# Mutational analysis of a nanobody designed against a PqqD family protein

The starting design is a 121-residue nanobody (VHH), modelled with all three CDR loops against an HPr-rel-A system PqqD family protein from Alphaproteobacteria. All structures and binding changes described here are computational predictions, not measurements.

Target sequence: MPDPAYRAAPPGALRVEPLGEVTAIFDRRSVQTHLVVSPMPEILEAMGTGDCDAATLAARLAARFDLDGAADVGAILNERLGELAAMGLVERA

Starting nanobody: QVQLQESGGGLVQAGGSLRLSCAASGRTRSIAVMGWFRQAPGKEREFVAAISWTRGTTNYADSVKGRFTISRDNAKNTVYLQMNSLKPEDTAVYYCAARALLAGPGEYSYWGQGTQVTVSS

This is the structural model for those sequences.
């Protein structure tokens, strides 16, 4: 079964403000502000502008972070992508 | 995995300053956030300050804003807590902590052994 792919909000739709361990994300399209913590900002940065599934996202995050300490990285990332989708910050591709 | 070692605690007079250090070793590339917590005798451990490992942005407990500054030195895998205008209420064991990228919100997985800070009046 193929993993779902997601696409982040288009360039310019989000204003991202890091505030220590919390990041405020203002979505100009919905006029909503979301407060998130890692790994949400890092996921959004790693996704870029194209379609991205959890396996691709894991590979991109592994370039910056050591992920070996986490069990089932793919499952964790799929859950985080679903949460971002519920916020409207990413969409199923 | 990740080991954290605090240093710099001690006895200081009220109004004085102290700088704590926390050196991280091991699998430090797993860290997303470093923080400081403190625990006074008979009280619950409380948040003091945090810094994003990758972005360098900071946040503080209200009780320390304007007096404490958290910073980092990426080359040394070390975070610092500069504590100015110290008060007797700041007396506590100070713990360095780290949160891995994929940990749950507020879930700090790595902790140091703590360093005692005592502020005399």
């Amino acid at each position: 079964m193929p993993d779902p792919a997601y696409r982040a909000a288009p360039p310019g739709a989000l204003r991202v403000e890091p505030l220590g361990e919390v990041t405020a994300i203002f979505d100009r399209r919905s006029v909503q502000t979301h407060l998130v913590v890692s790994p949400m900002p890092e996921i959004l940065e790693a996704m870029g502008t194209g379609d991205c599934d959890a396996a691709t996202l894991a590979a991109r995050l592994a370039a910056r972070f050591d992920l070996d300490g986490a069990a089932d990285v793919g499952a964790i990332l799929n859950e985080r992508l679903g949460e971002l989708a519920a916020m409207g910050l990413v969409e199923r591709a | 995995q990740v080991q954290l070692q605090e240093s710099g605690g001690g006895l200081v007079q009220a109004g004085g300053s102290l700088r704590l250090s926390c050196a991280a070793s091991g699998r430090t590339r797993s860290i997303a956030v470093m923080g400081w917590f403190r625990q006074a005798p008979g009280k619950e451990r409380e948040f003091v300050a945090a810094i994003s490992w990758t972005r360098g942005t900071t946040n503080y407990a209200d009780s320390v804003k304007g007096r404490f500054t958290i910073s980092r030195d990426n080359a040394k895998n070390t975070v610092y807590l500069q504590m100015n205008s110290l008060k007797p209420e700041d007396t506590a064991v100070y713990y360095c902590a780290a949160r891995a990228l994929l940990a749950g919100p507020g879930e700090y997985s790595y902790w140091g052994q703590g360093t005692q800070v005592t502020v005399s009046s």

Residues are numbered sequentially along each chain, not by an antibody scheme. CDR1 lies along the target loop containing F65, D66 and D68. CDR2 meets the target's P18–E21 segment and reaches the helical glutamates E42 and E45. CDR3 covers target V37–P39 and places the binder's L101 and L102 on a largely nonpolar surface that includes target F65, L67, V73 and I76. Each trial mutates the current lead, initially the starting design.

## Trial 1: R29A + V33I

In CDR1, R29 hydrogen-bonds to the backbone of target A62 and A63, packs against F65 and D66, and pairs its backbone with D66. Binder V33 rests against target E21. The variant gives a large loss in predicted affinity.

No reliable pose emerges. Alanine cannot supply arginine's side-chain hydrogen bonds, and isoleucine may crowd E21, but the two effects cannot be separated.

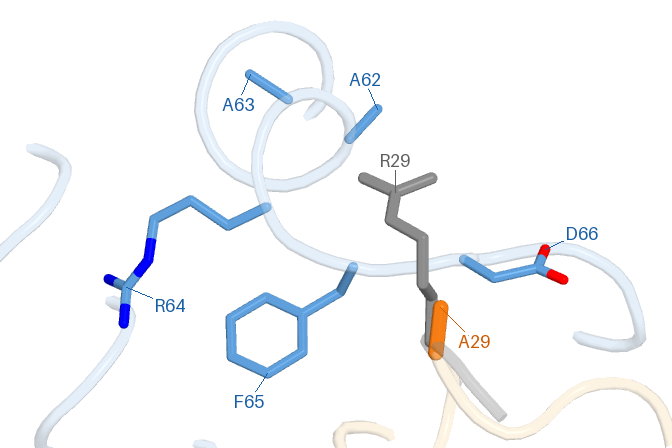
R29A beside target A62–D66, with the old side chain in gray, the new one in orange and target residues in blue. These views use one predicted model apiece and draw its polar contacts as dashes; the text counts only contacts that most of the models share.

## Trial 2: R55L + L101R

R55 in CDR2 lies against target P18 and forms salt bridges with E42 and E45. L101 in CDR3 contacts target P39, E42 and F65. The double mutant is expected to bind far less avidly than the current lead.

Its placement on the target is uncertain. The exchange takes a polar group away from the glutamates and puts a charge beside proline and phenylalanine, and either could be costly.

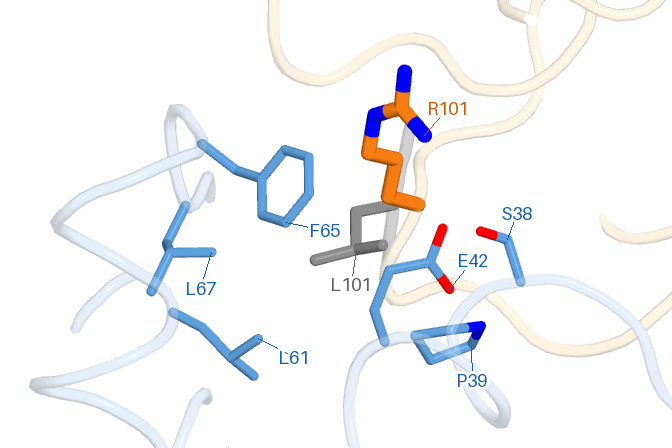
L101R with target P39, E42, L61 and F65.

## Trial 3: R55K + N59T

Binder R55 pairs with target E42 and E45, while N59, also in CDR2, touches target G20 and hydrogen-bonds to the E21 backbone. These mutations are predicted to leave the nanobody less able to bind.

The modelled complex is too uncertain to read. Lysine keeps the charge but lacks arginine's broad guanidinium group, and threonine has less reach than asparagine. Either difference might matter.

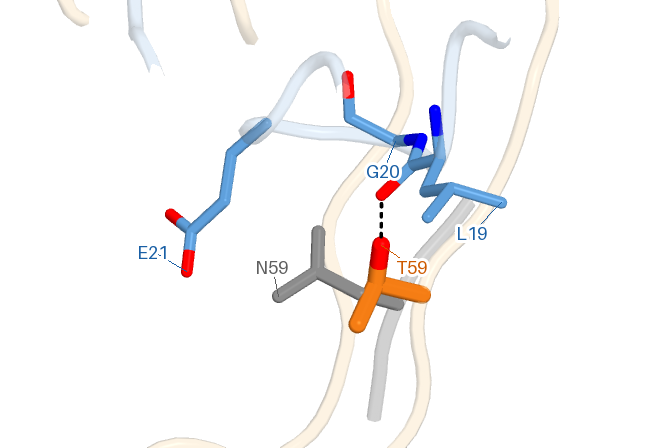
N59T beside target L19, G20 and E21.

## Trial 4: L101V

Binder L101 sits among target P39, E42 and F65. With valine in its place, predicted binding is greatly diminished.

No dependable pose is obtained. Valine is nonpolar but shorter and branched next to the backbone, so it probably fails to fill the space that leucine occupies.

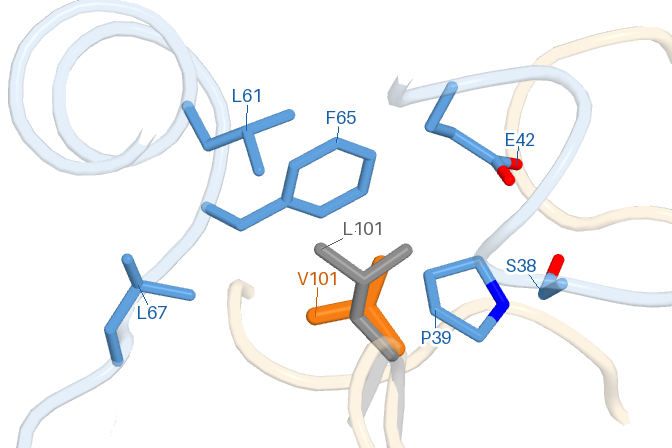
L101V with target P39, E42, L61 and F65.

## Trial 5: I31P + T57I

I31 in CDR1 only grazes target F65. T57 in CDR2 packs against target P18 and hydrogen-bonds to the G20 backbone. Versus the current lead, this pair is predicted to bind worse.

The binding mode is unresolved. Proline could distort CDR1, while isoleucine adds bulk and removes a hydroxyl near the target backbone. Neither can be singled out.

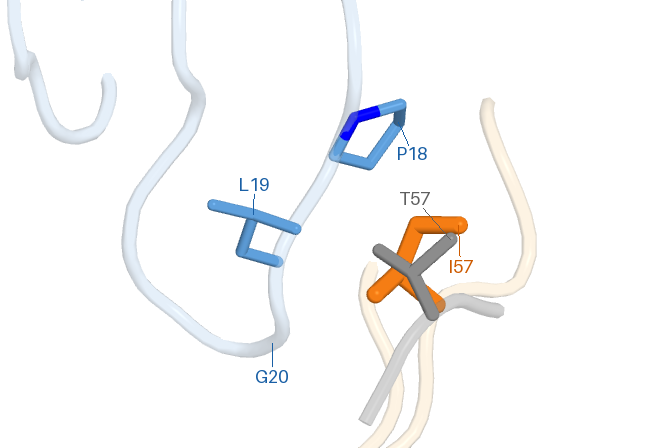
T57I beside target P18, L19 and G20.

## Trial 6: L101Y

Tyrosine replaces the binder leucine that contacts target P39, E42 and F65. The result is a steep drop in predicted affinity.

The model cannot place this variant with confidence. A rigid, hydroxyl-bearing ring may be too large for the site, which together with L101V suggests a narrow tolerance for shape.

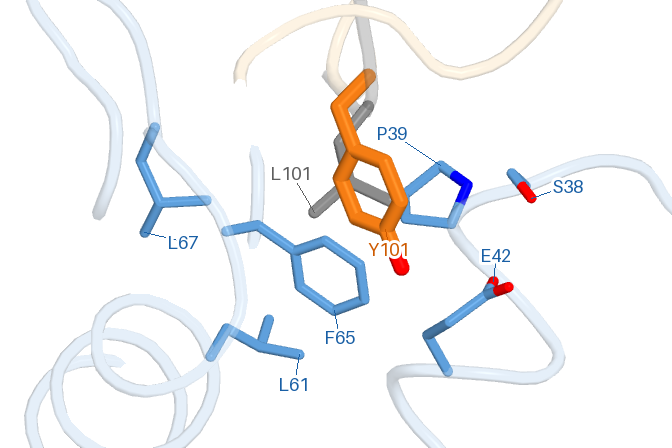
L101Y with target P39, E42, L61 and F65.

## Trial 7: L101Q

Glutamine, polar but similar in size, replaces binder L101 against target P39, E42 and F65. The mutant is expected to bind much less avidly than the current lead.

Again there is no trustworthy pose. Burying an amide among nonpolar groups is probably unfavorable, so the site appears to need both leucine's shape and its hydrophobicity. The starting design remains the lead.

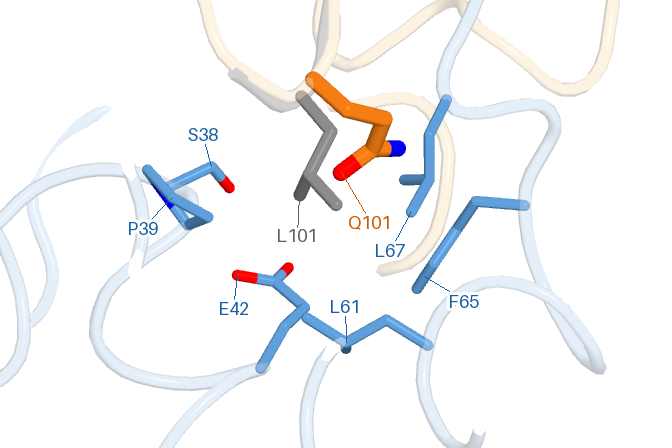
L101Q with target P39, E42, L61 and F65.

## Trial 8: T57S

Binder T57 lies on target P18 and hydrogen-bonds to the G20 backbone. Serine is predicted to leave the nanobody better able to bind.

S57 retains those contacts and also packs against target L19. Nearby, binder N59 gives up its packing on G20 and gains a hydrogen bond to E21. Removing the methyl group while keeping the hydroxyl may let CDR2 settle closer to this stretch of the target. T57S is carried forward.

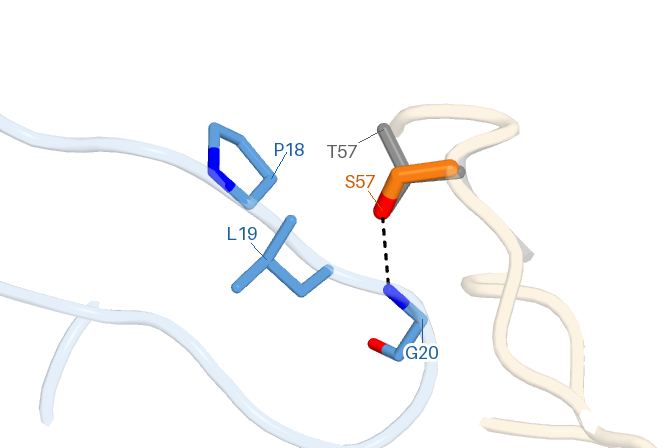
T57S beside target P18, L19 and G20.

## Trial 9: R55Y

In the current lead, binder R55 contacts target P18 and forms a salt bridge with E45. With tyrosine here, predicted binding is enhanced.

Y55 packs against target P18, P41 and E45 and hydrogen-bonds to E45. Binder T54 trades its contact with F65 for a hydrogen bond to E42, R29 gains one to the A63 backbone, and V33 leaves E21. The ring plausibly suits the proline surfaces while its hydroxyl still engages the glutamate, so a positive charge seems dispensable here. The lead now carries R55Y + T57S.

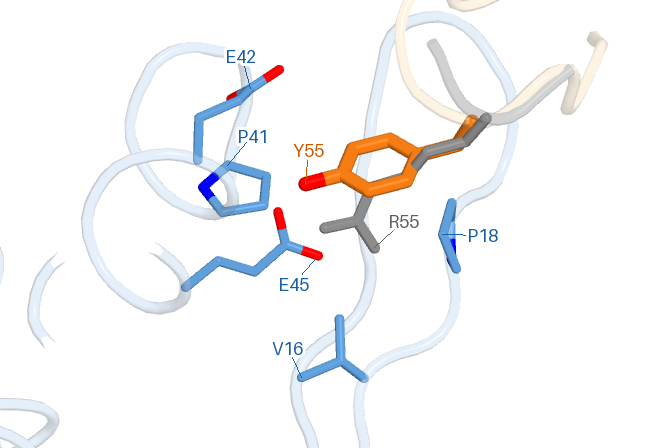
R55Y with target P18, P41, E42 and E45.

## Trial 10: R29P + R99K

Binder R29 hydrogen-bonds to the backbones of target A63 and D66 and packs against D66. R99 in CDR3 hydrogen-bonds to the target S38 backbone. Versus the current lead, the double mutant is predicted to bind far worse.

P29 merely brushes target R64–D66, and K99 hardly reaches S38. Binder N59 also loses a hydrogen bond to E21, and L102 its contact with A70. Proline has no backbone NH to donate, which could explain the lost pairing with D66, but the lysine may contribute to the outcome too.

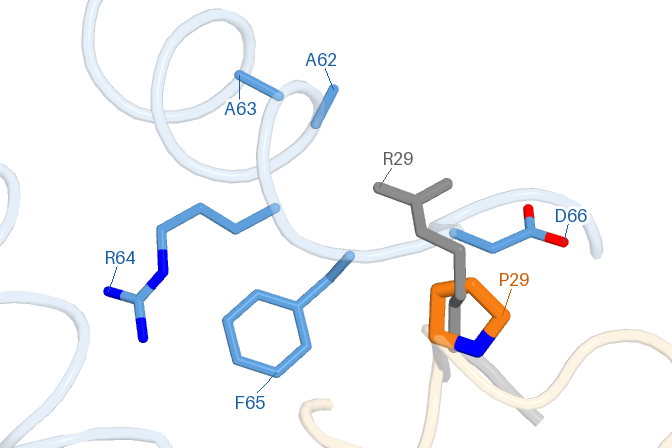
R29P beside target A62–D66.

## Trial 11: R99D + G104P

Binder R99 bonds to the target S38 backbone, whereas G104, also in CDR3, has no persistent target contact. The variant shows a large loss in predicted affinity.

No convincing pose is found. Aspartate brings negative charge toward an already acidic target, and proline may forbid a loop conformation that glycine allows. Their contributions are not separable.

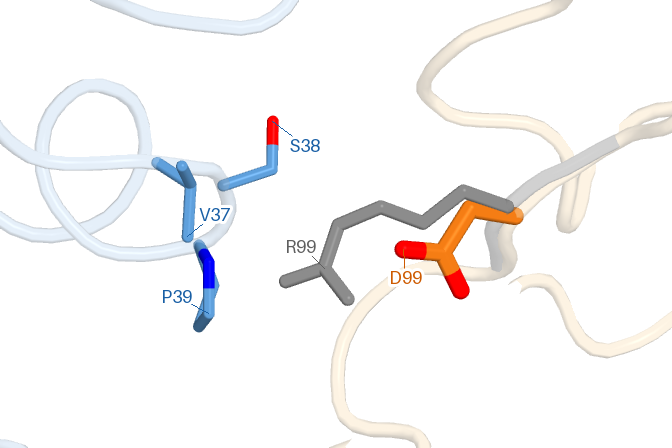
R99D near target V37, S38 and P39, with the variant laid onto the earlier design's pose.

## Trial 12: S57D

Binder S57 packs against target P18 and L19 and hydrogen-bonds to the L19 and G20 backbone. The aspartate mutant is expected to bind far less avidly than the current lead.

D57 keeps these contacts and adds packing on G20. However, binder T54 and N59 lose hydrogen bonds to target E42 and E21, and Y55 slips off P41. A larger, charged group may unsettle the rest of CDR2 even while its own contacts persist.

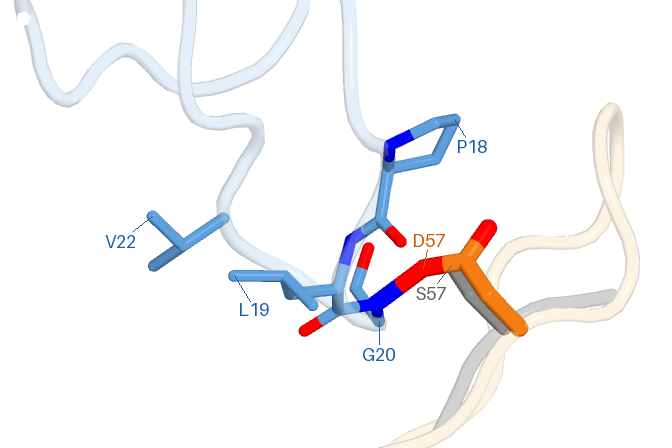
S57D with target P18, L19, G20 and V22.

## Trial 13: T58S

T58 in CDR2 makes only glancing contact with target L19 and G20. Serine is predicted to leave the nanobody about as able to bind as before.

S58 is equally peripheral, suggesting that the methyl group contributes little. Binder R27 gains a salt bridge with target D68, but this also appears in trials 10 and 12 and is a poor guide to outcome. The mutation is not retained.

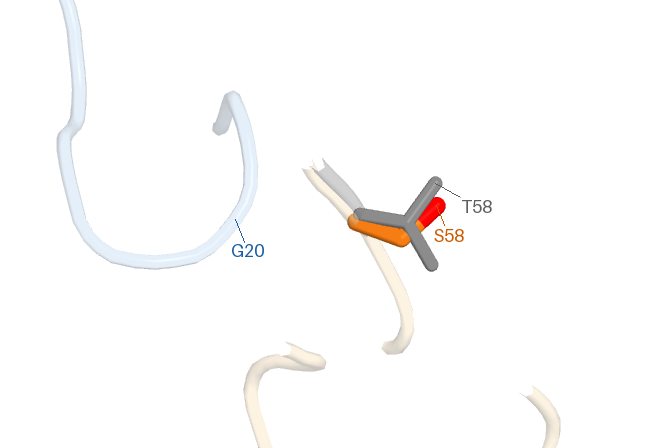
T58S near target G20.

## Trial 14: S57N

Asparagine replaces binder S57, which lies against target P18 and L19 and bonds to the L19 and G20 backbone. Predicted binding is sharply diminished.

N57 contacts P18–G20 but no longer hydrogen-bonds to L19. Binder F47 and A50 come away from target E21, and N59 loses its bond to the E21 backbone. Since neutral asparagine and charged aspartate both fare poorly, size is a likelier common cause than charge.

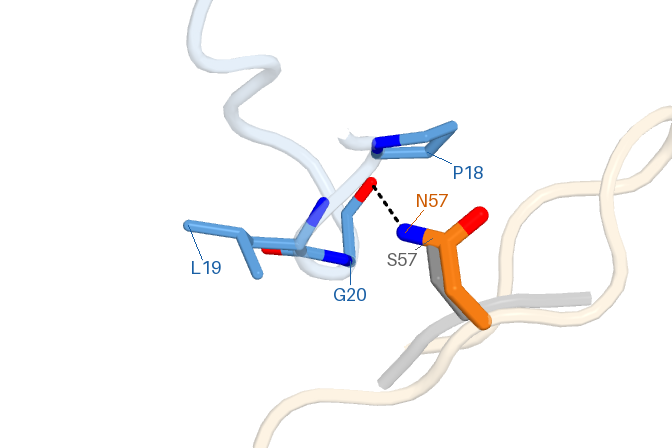
S57N beside target P18, L19 and G20.

## Trial 15: Y108F

Y108 in CDR3 hydrogen-bonds to target E21. Versus the current lead, the phenylalanine variant is predicted to bind worse.

F108 scarcely contacts E21. Binder N59 loses a hydrogen bond to that glutamate and F47 loses its packing there, although V33 regains contact. The tyrosine hydroxyl probably helps position E21 for its other partners. Y108 is kept.

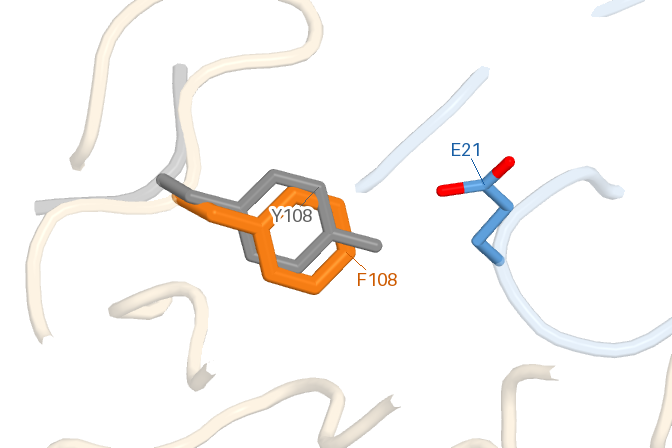
Y108F beside target E21.

## Trial 16: Y55R + R99L

Binder Y55 packs against target P18, P41 and E45 and hydrogen-bonds to E45, while R99 bonds to the S38 backbone. The variant gives a gain in predicted affinity.

The restored R55 lies along target P41, E42 and E45 without its original salt bridges, and L99 packs against S38 and P39. Binder S52 gains a hydrogen bond to E42, T54 contacts F65 and N59 contacts P18, while CDR1 loses some contact with A63 and D66.

This variant differs from the trial 8 lead only by R99L and surpasses that lead's successor. Leucine therefore appears beneficial alongside R55, perhaps because nonpolar packing suits P39. Whether the return to arginine itself helps is unknown. Both mutations are carried forward.

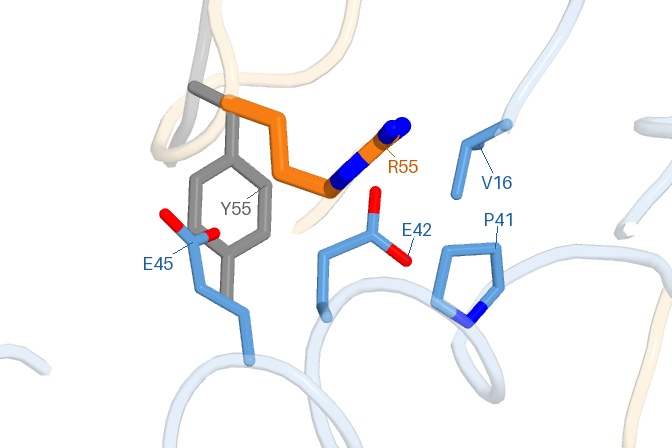
Y55R with target V16, P41, E42 and E45, with the old binder laid onto the new pose.

## The final design and what the target favors

The best design is the trial 16 variant, which differs from the start by T57S + R99L. It has a confidently modelled interface and is predicted to bind far better than the starting nanobody.

Final nanobody: QVQLQESGGGLVQAGGSLRLSCAASGRTRSIAVMGWFRQAPGKEREFVAAISWTRGSTNYADSVKGRFTISRDNAKNTVYLQMNSLKPEDTAVYYCAALALLAGPGEYSYWGQGTQVTVSS

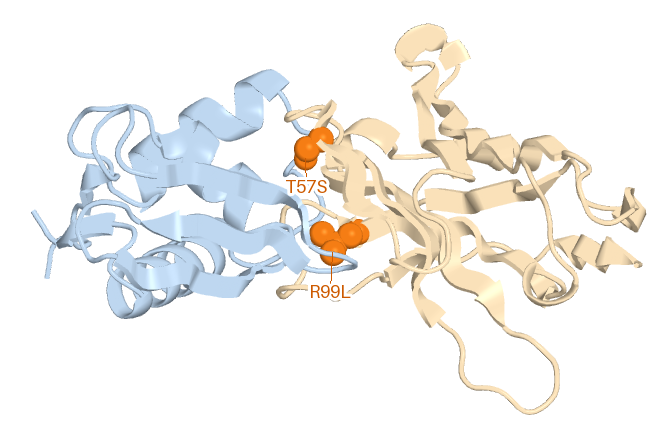
The whole final complex, with the target in pale blue, the binder in pale orange and side chains that differ from the start as orange spheres.

The predictions favor a nonpolar CDR3 contact surface. In the final model, binder L99 covers target S38 and P39, L101 meets L61 and F65, and L102 contacts L67, V73, I76 and L77. Binder P105 rests on target M40 and R80, and G106 pairs its backbone with S38. Leucine is strongly preferred at 101 over the smaller, aromatic and polar replacements tested singly.

Around this core, the predictions favor a small hydroxyl side chain at binder position 57 and tyrosine over phenylalanine at 108, although neither residue is among the final model's main contacts. Binder N59 bonds to the backbone of target G20 and V22, and framework F47 packs on G20 and E21. Position 55 accommodates arginine or tyrosine, both able to pack along target P41 and E45 while carrying a polar tip. In CDR1, R27 forms a salt bridge with target D66 and R29 pairs with its backbone, though neither was mutated alone.

The clearest changes to avoid are replacing L101, placing aspartate or asparagine at 57, and removing the Y108 hydroxyl. New prolines in CDR1 or CDR3 also accompany predicted losses, but were tested only alongside other mutations.